Researcher: The target is an archaeal HEPN domain-containing protein, with this sequence: MMDAAEEQRMLEQKVGKALEEARAKLDLAMDNLSKGGTDSVKKVWLAEEASEYCSLLYSLTYGLEDEDPPVPVRKRNAEPTSLVHESSESLRRATELRGKSPLEGYQYLRTAVYKLRQAHHILEKAGTKRR

The starting design is an 82-residue minibinder: HKSLADKIIEEFIEEYYEILEKVEDGDEEDVKEAKEELEELADKLEEMKDNGDYDKEKLAEYVAKVKNSINFLEDYLEDLNN

Here is the predicted structure of the unmutated complex.
């Protein structure tokens, strides 16, 4: 028998797993970037997609679908490696805040997604120029 | 309390994520297969949107997301062949 409390617990387990997976994909992207790997665009894109999925689950789980947290100000000379690292830190903070302050955690999660998207676009443009 | 339609949409979103898992460690053939699966998923979502039984605005957002990913994989495959 499943009631509202059990359904909420299952959703929170899914969010926890999605956060772990997004952070793991971010670690793979950072490792690839640090080694000058040729597949960094794909790994950063997959990290972005995992973070977006996590963001969707998070908003559904905590009733935040109608929130539109402010996006961070875009820095003119951002480096992809720095953006990916900052995204990883934001995901970590979202994980810590999830059970304590879901709205604040969601703001960090949206920040991570935004910075990953920026990193992806920078890498995509650099890849097309190099070929 | 979610509607049946919302649960069906969540199942399609989970399918989307599962397809992307094939891309992470996949070779060119795995990426081509994932792209084909995304194309099929986009077609299913378009049909659901046209039926009128579901949240059309939310479905349109998911269709756009899937199509953007298809475009990324097309560009990725093109770059592999250059």
């Amino acid at each position: 028998m499943m009631d509202a409390a059990e359904e909420q617990r299952m959703l929170e387990q899914k969010v926890g797993k999605a956060l772990e997976e997004a952070r793991a994909k971010l670690d793979l992207a950072m490792d690839n970037l640090s080694k000058g790997g040729t597949d960094s665009v794909k790994k950063v894109w997959l990290a972005e997609e995992a973070s977006e999925y996590c963001s969707l689950l998070y908003s559904l789980t905590y009733g935040l679908e109608d929130e539109d947290p402010p996006v961070p100000v875009r820095k003119r000379n951002a480096e992809p490696t720095s953006l990916v690292h900052e995204s990883s830190e934001s995901l970590r903070r979202a994980t810590e805040l999830r059970g304590k302050s879901p709205l604040e955690g969601y703001q960090y999660l949206r920040t991570a997604v935004y910075k990953l998207r920026q990193a992806h676009h920078i890498l995509e443009k650099a890849g097309t120029k190099r070929r | 309390h979610k509607s049946l339609a919302d649960k069906i949409i969540e199942e399609f979103i989970e399918e989307y994520y599962e397809i992307l898992e094939k891309v992470e460690d996949g070779d060119e053939e795995d990426v081509k297969e994932a792209k084909e699966e995304l194309e099929e998923l986009a077609d299913k979502l378009e049909e659901m949107k046209d039926n009128g039984d579901y949240d059309k605005e939310k479905l349109a957002e998911y269709v756009a997301k899937v199509k953007n990913s298809i475009n990324f994989l097309e560009d990725y495959l093109e770059d592999l062949n250059n």

Where do the two meet?

Modeller: On a mostly helical face of the target, where W45, L46, A50 and Y53 offer nonpolar surface among the charged K14, E21, K25, D39, K42 and E49. The binder lays its first and third helices against this face. All the structures and binding effects here are computed, with nothing measured. Each variant is compared with the parent, meaning the best design up to that point.

Researcher: What does L20G do, in the binder's first helix?

Modeller: Predicted affinity is about the same, so the parent stays. L20 rests against the target's W45 and E49, while glycine only grazes W45 and L46. Elsewhere, binder E14 and Y17 gain hydrogen bonds to target Y53 and K25, binder V23 trades target L46 for W45, and binder K65 loses its salt bridge to target E49. These shifts may cancel out, or leucine may be contributing little overall.

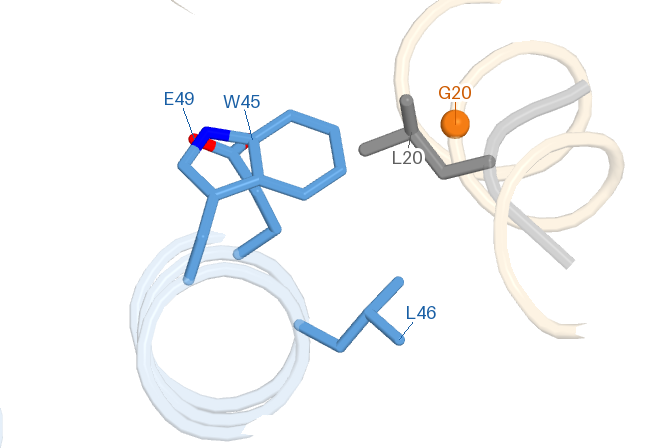
L20G beside target W45, L46 and E49, with the old side chain in gray, the new one in orange and target residues in blue. Each close-up shows one of several predicted models, with close polar atoms joined by dashes; the text goes by what most predictions agree on, which may be fewer bonds.

Researcher: And E21K, one position along?

Modeller: Computed binding goes up, and this variant becomes the parent. The binder's E21 forms a salt bridge with target K25, but it also lies near the target's own E21, a like charge. Lysine gives up the first pairing and bridges to target E21 instead, while binder Y17 gains a hydrogen bond to target K25. Turning repulsion into attraction is the likely benefit.

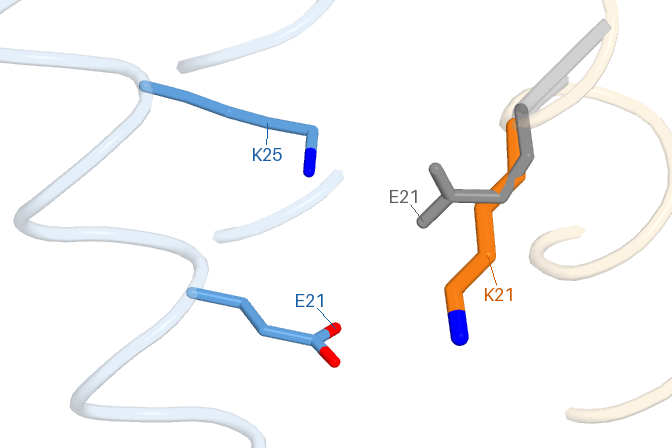
Binder mutation E21K with target E21 and K25.

Researcher: What if that lysine becomes alanine, K21A?

Modeller: Predicted affinity is lower, so K21 is kept. Alanine loses the salt bridge to target E21 and makes no lasting contact of its own. Since it also carries no negative charge, the comparison suggests that lysine does more than relieve repulsion: the ion pair itself seems to count.

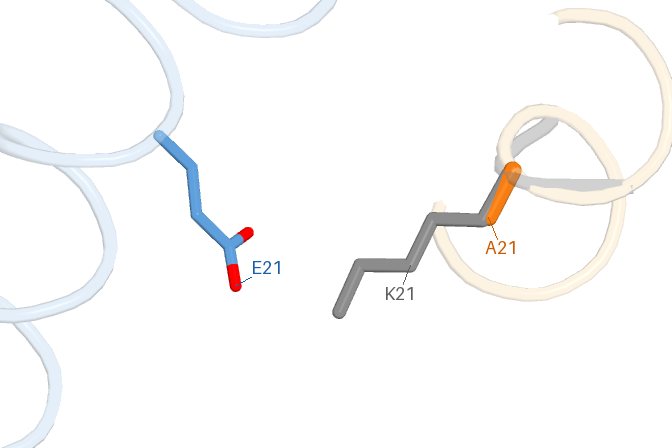
Binder mutation K21A with target E21.

Researcher: How does S69A fare, in the third helix?

Modeller: Computed binding is essentially unchanged, and the parent keeps serine. Both side chains sit against the target's W45. They are similar in size, and the serine hydroxyl apparently adds little that a methyl group cannot supply.

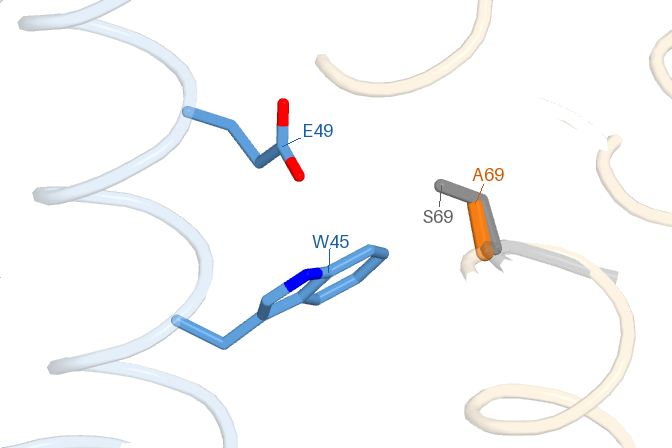
Binder mutation S69A with target W45 and E49.

Researcher: What about K65I, a turn earlier in that helix?

Modeller: It gives higher predicted affinity and is carried forward alongside E21K. Lysine's salt bridge to target E49 is replaced by isoleucine packing against target L56. Binder V23 also settles onto target W45, although Y16 loses its packing on target E49 and Y17 its hydrogen bond to target K25. A flexible lysine pays for a salt bridge by shedding water and losing mobility, so covering a leucine with another hydrophobic group may be the better bargain here.

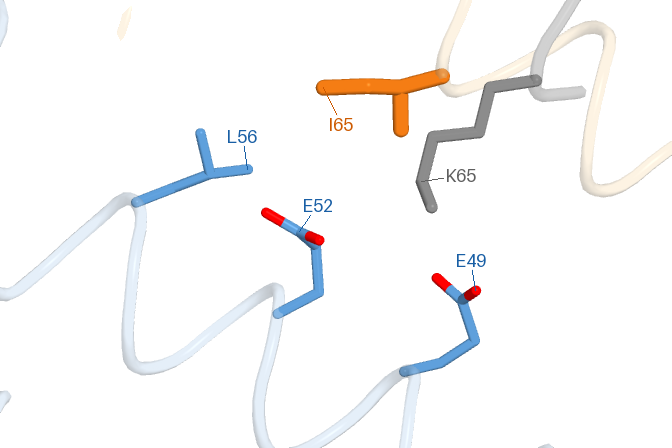
Binder mutation K65I with target E49, E52 and L56.

Researcher: What happens with E24R, back in the first helix?

Modeller: Computed binding goes down sharply, and E24 stays. The glutamate pairs with target K25 and lies against L46. Arginine keeps the L46 contact and reaches target E21 for a salt bridge, while binder F72 picks up target H120. However, the arginine also presses its positive charge against K25. That repulsion, in place of an attraction, probably dominates, and target E21 already has a partner in binder K21.

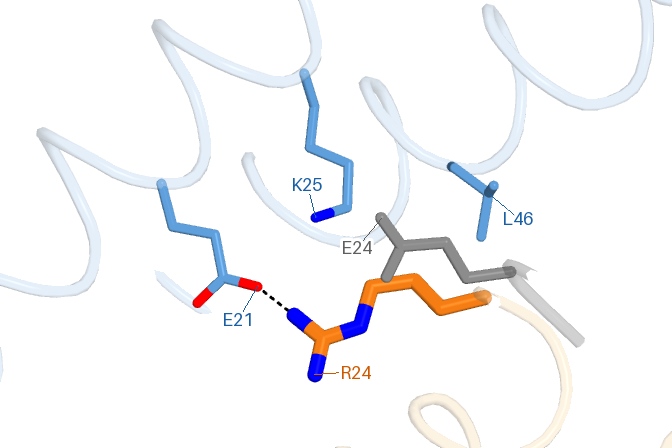
Binder mutation E24R with target E21, K25 and L46.

Researcher: And putting leucine at 69, S69L?

Modeller: Predicted affinity is much lower, so the mutation is dropped. In this parent, serine only brushes target W45 and E49, whereas leucine packs against W45. Binder L20 then loses W45 and F72 loses target V41, while I13 gains target L57 and L60 and Y16 gains target E52. This looks like a bulky side chain displacing the binder, which would fit alanine being tolerated at the same spot.

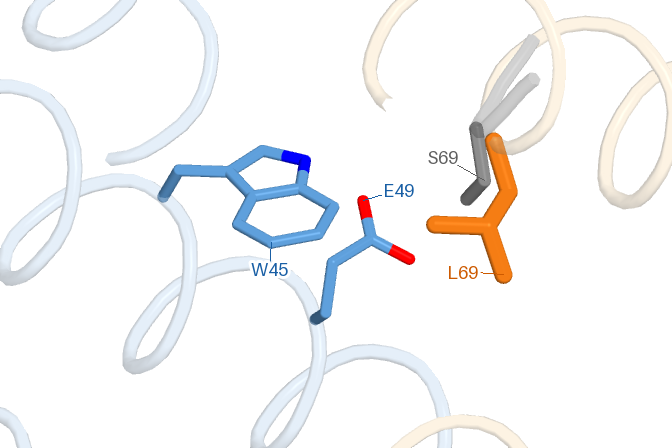
Binder mutation S69L with target W45 and E49.

Researcher: What does Y17L do?

Modeller: There is a large drop in computed binding, and tyrosine is retained. Binder Y17 donates a hydrogen bond to target E21 and packs against E21, A50 and Y53. Leucine hardly reaches E21 and loses the rest. New contacts from binder I13 to target L57 and from S69 to target E49 do not compensate. Hydrophobicity alone seems insufficient at a position that spans both nonpolar surface and a carboxylate.

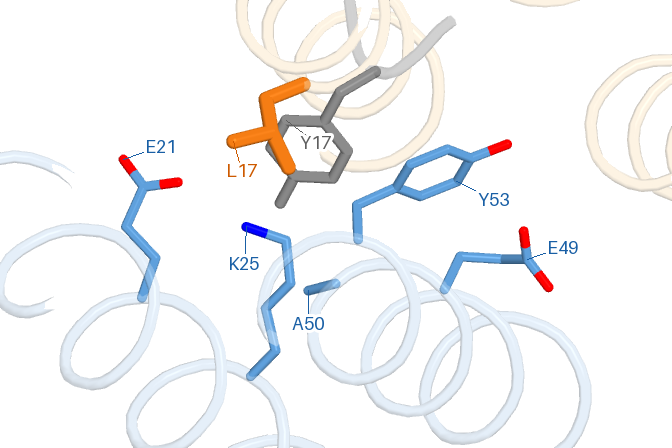
Binder mutation Y17L with target E21, K25, E49, A50 and Y53.

Researcher: And Y17K at the same position?

Modeller: Predicted affinity is lower, though the loss is smaller than with leucine, and Y17 stays. Lysine forms a salt bridge with target E21 and lies along Y53, but no longer covers A50. It plausibly reproduces part of tyrosine's role, having the length and a polar tip while lacking the broad ring.

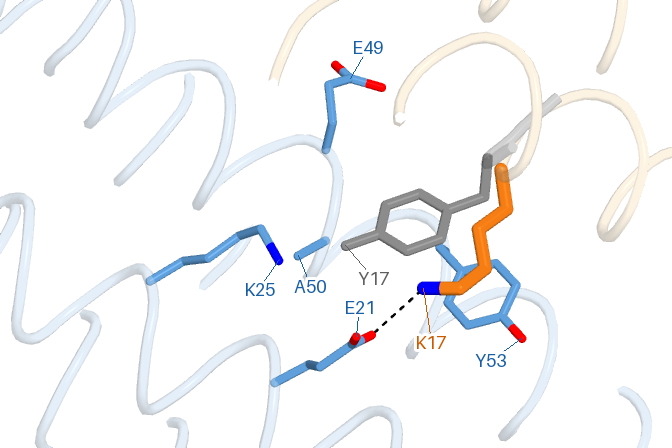
Binder mutation Y17K with target E21, K25, E49, A50 and Y53.

Researcher: How about F72I, in the third helix?

Modeller: Computed binding holds roughly level, leaving the parent as it is. Phenylalanine touches the target's V41 and W45, and isoleucine keeps W45 while exchanging V41 for H120. An aromatic ring therefore seems optional here, provided a hydrophobic side chain still meets the tryptophan.

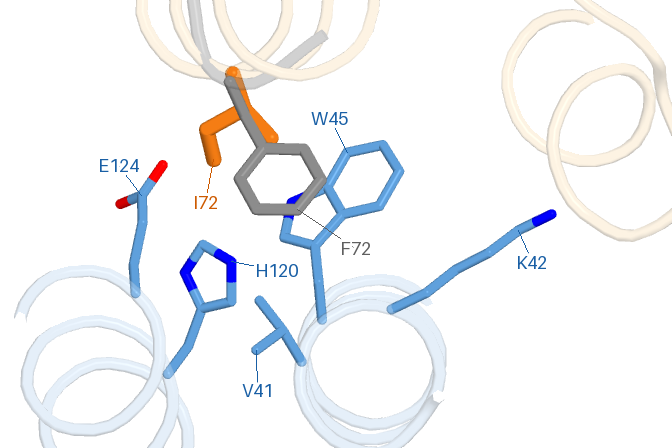
Binder mutation F72I with target V41, K42, W45, H120 and E124.

Researcher: What comes of V23Y?

Modeller: Predicted affinity is lower than the parent's, so valine remains. Binder V23 sits against target W45 and has a backbone hydrogen bond with target K42. With tyrosine both disappear, leaving just a glancing contact with K42, although binder S69 gains a hydrogen bond to target E49 and F72 reaches target H120. Tyrosine can make the same backbone bond in principle, so its loss suggests that the larger ring keeps this part of the helix from seating closely.

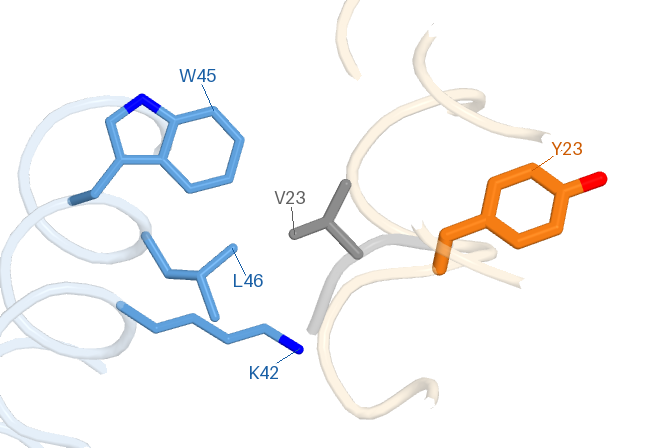
Binder mutation V23Y with target K42, W45 and L46.

Researcher: What about arginine at 20, L20R?

Modeller: Computed binding goes down, and the variant is set aside. Leucine contacts target W45 and E49. Arginine leaves W45, lies against E49 and A50 without forming a salt bridge, and brings its charge near target K25. Binder E24 gains packing on that lysine and S69 a hydrogen bond to target E49. Since glycine also gives up most of the W45 contact without a penalty, the arginine's charge or bulk is the likelier problem.

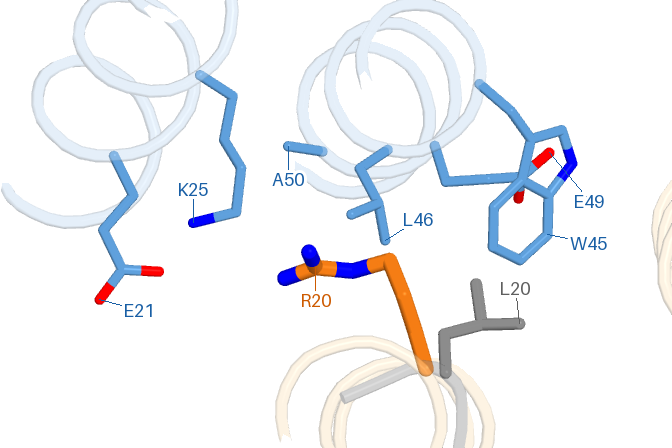
Binder mutation L20R with target E21, K25, W45, L46, E49 and A50.

Researcher: And Y76V, further along the third helix?

Modeller: It has lower predicted affinity, so Y76 is kept. The tyrosine hydrogen-bonds to D39 in a target loop and rests on target K42. Valine, short and without a hydroxyl, holds on to neither. Binder F72 also moves from target V41 to H120, and S69 gains a hydrogen bond to target E49. The tyrosine probably secures this end of the interface, though the variant cannot separate the ring's contribution from the hydroxyl's.

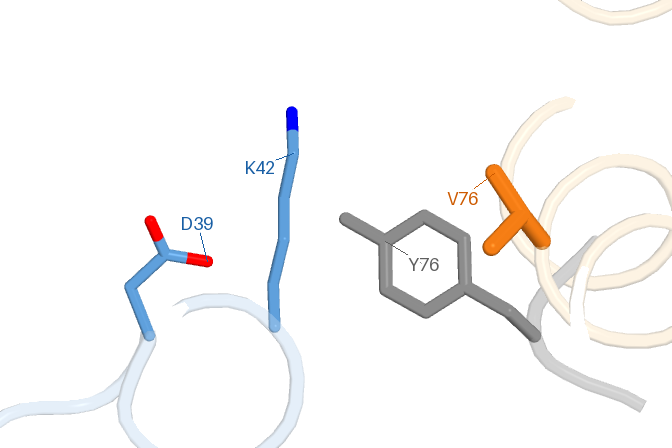
Binder mutation Y76V with target D39 and K42.

Researcher: What does L20V do?

Modeller: Computed binding goes up by a wide margin, making this the new parent, with E21K and K65I retained. Valine packs against target W45 and E49 just as leucine does, so the contacts do not explain the gain. One possibility is that leucine is a little too large for the space. Glycine would then relieve crowding but forfeit packing, arginine would bring bulk and charge, and valine would fit while keeping the contact.

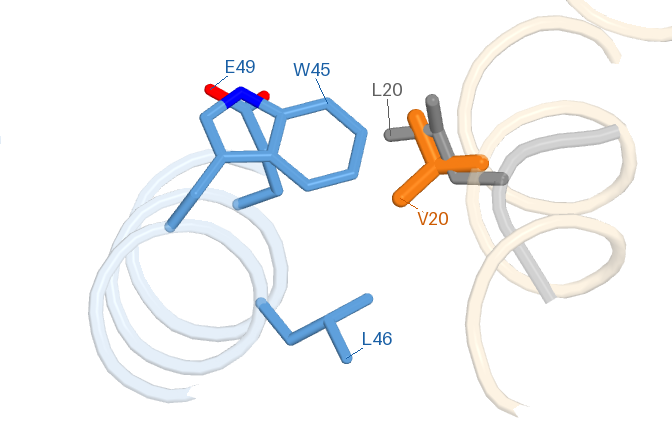
Binder mutation L20V with target W45, L46 and E49.

Researcher: What about D75S, in the third helix?

Modeller: Predicted affinity is effectively the same, and the parent keeps D75. The aspartate lies near another negative charge, the target's E124. Serine removes that pairing and scarcely contacts E124. The repulsion may be weak to begin with, perhaps because water screens it.

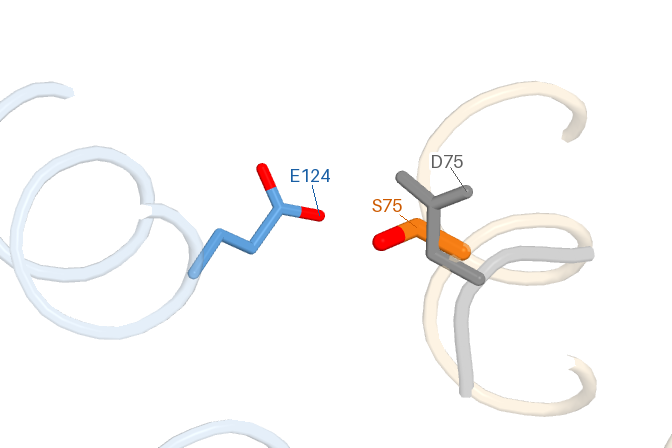
Binder mutation D75S with target E124.

Researcher: And D75N?

Modeller: Computed binding shows no clear change, so D75 stays again. Asparagine has nearly the shape of aspartate without the charge, and it only skims target E124. Together with serine, it suggests that neutralizing this position achieves little.

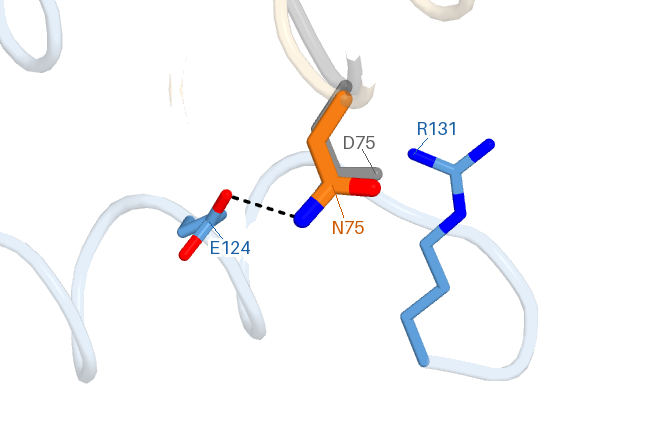
Binder mutation D75N with target E124 and R131.

Researcher: Which design comes out best overall?

Modeller: L20V+E21K+K65I, whose predicted affinity is much higher than the starting design's and whose interface is modelled with confidence. Its sequence is: HKSLADKIIEEFIEEYYEIVKKVEDGDEEDVKEAKEELEELADKLEEMKDNGDYDKEKLAEYVAIVKNSINFLEDYLEDLNN

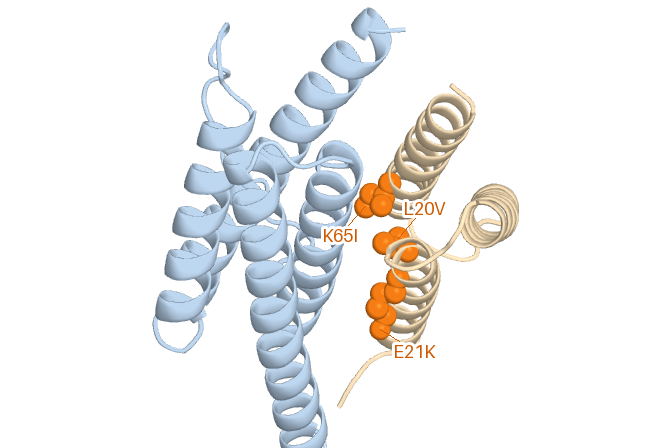
The whole final complex, with the target in pale blue, the binder in pale orange and the side chains that differ from the start as orange spheres.

Researcher: So what does this target want from a binder?

Modeller: The predictions favor well-fitted hydrophobic side chains around the target's W45: valine at binder positions 20 and 23, phenylalanine or isoleucine at 72, and a small serine or alanine at 69. They also favor isoleucine over lysine at 65, against target L56. Tyrosine is preferred at 17, where it covers target A50 and Y53 and bonds to E21, and at 76, where it reaches target D39 and K42. Charges should match their nearest partners, with lysine at binder 21 for target E21 and glutamate at binder 24 for target K25. Position 75 is indifferent among the residues tried. The changes to avoid, by these predictions, are extra bulk at 23 or 69, arginine at 20 or 24 near the target's K25, and giving up either of those tyrosines.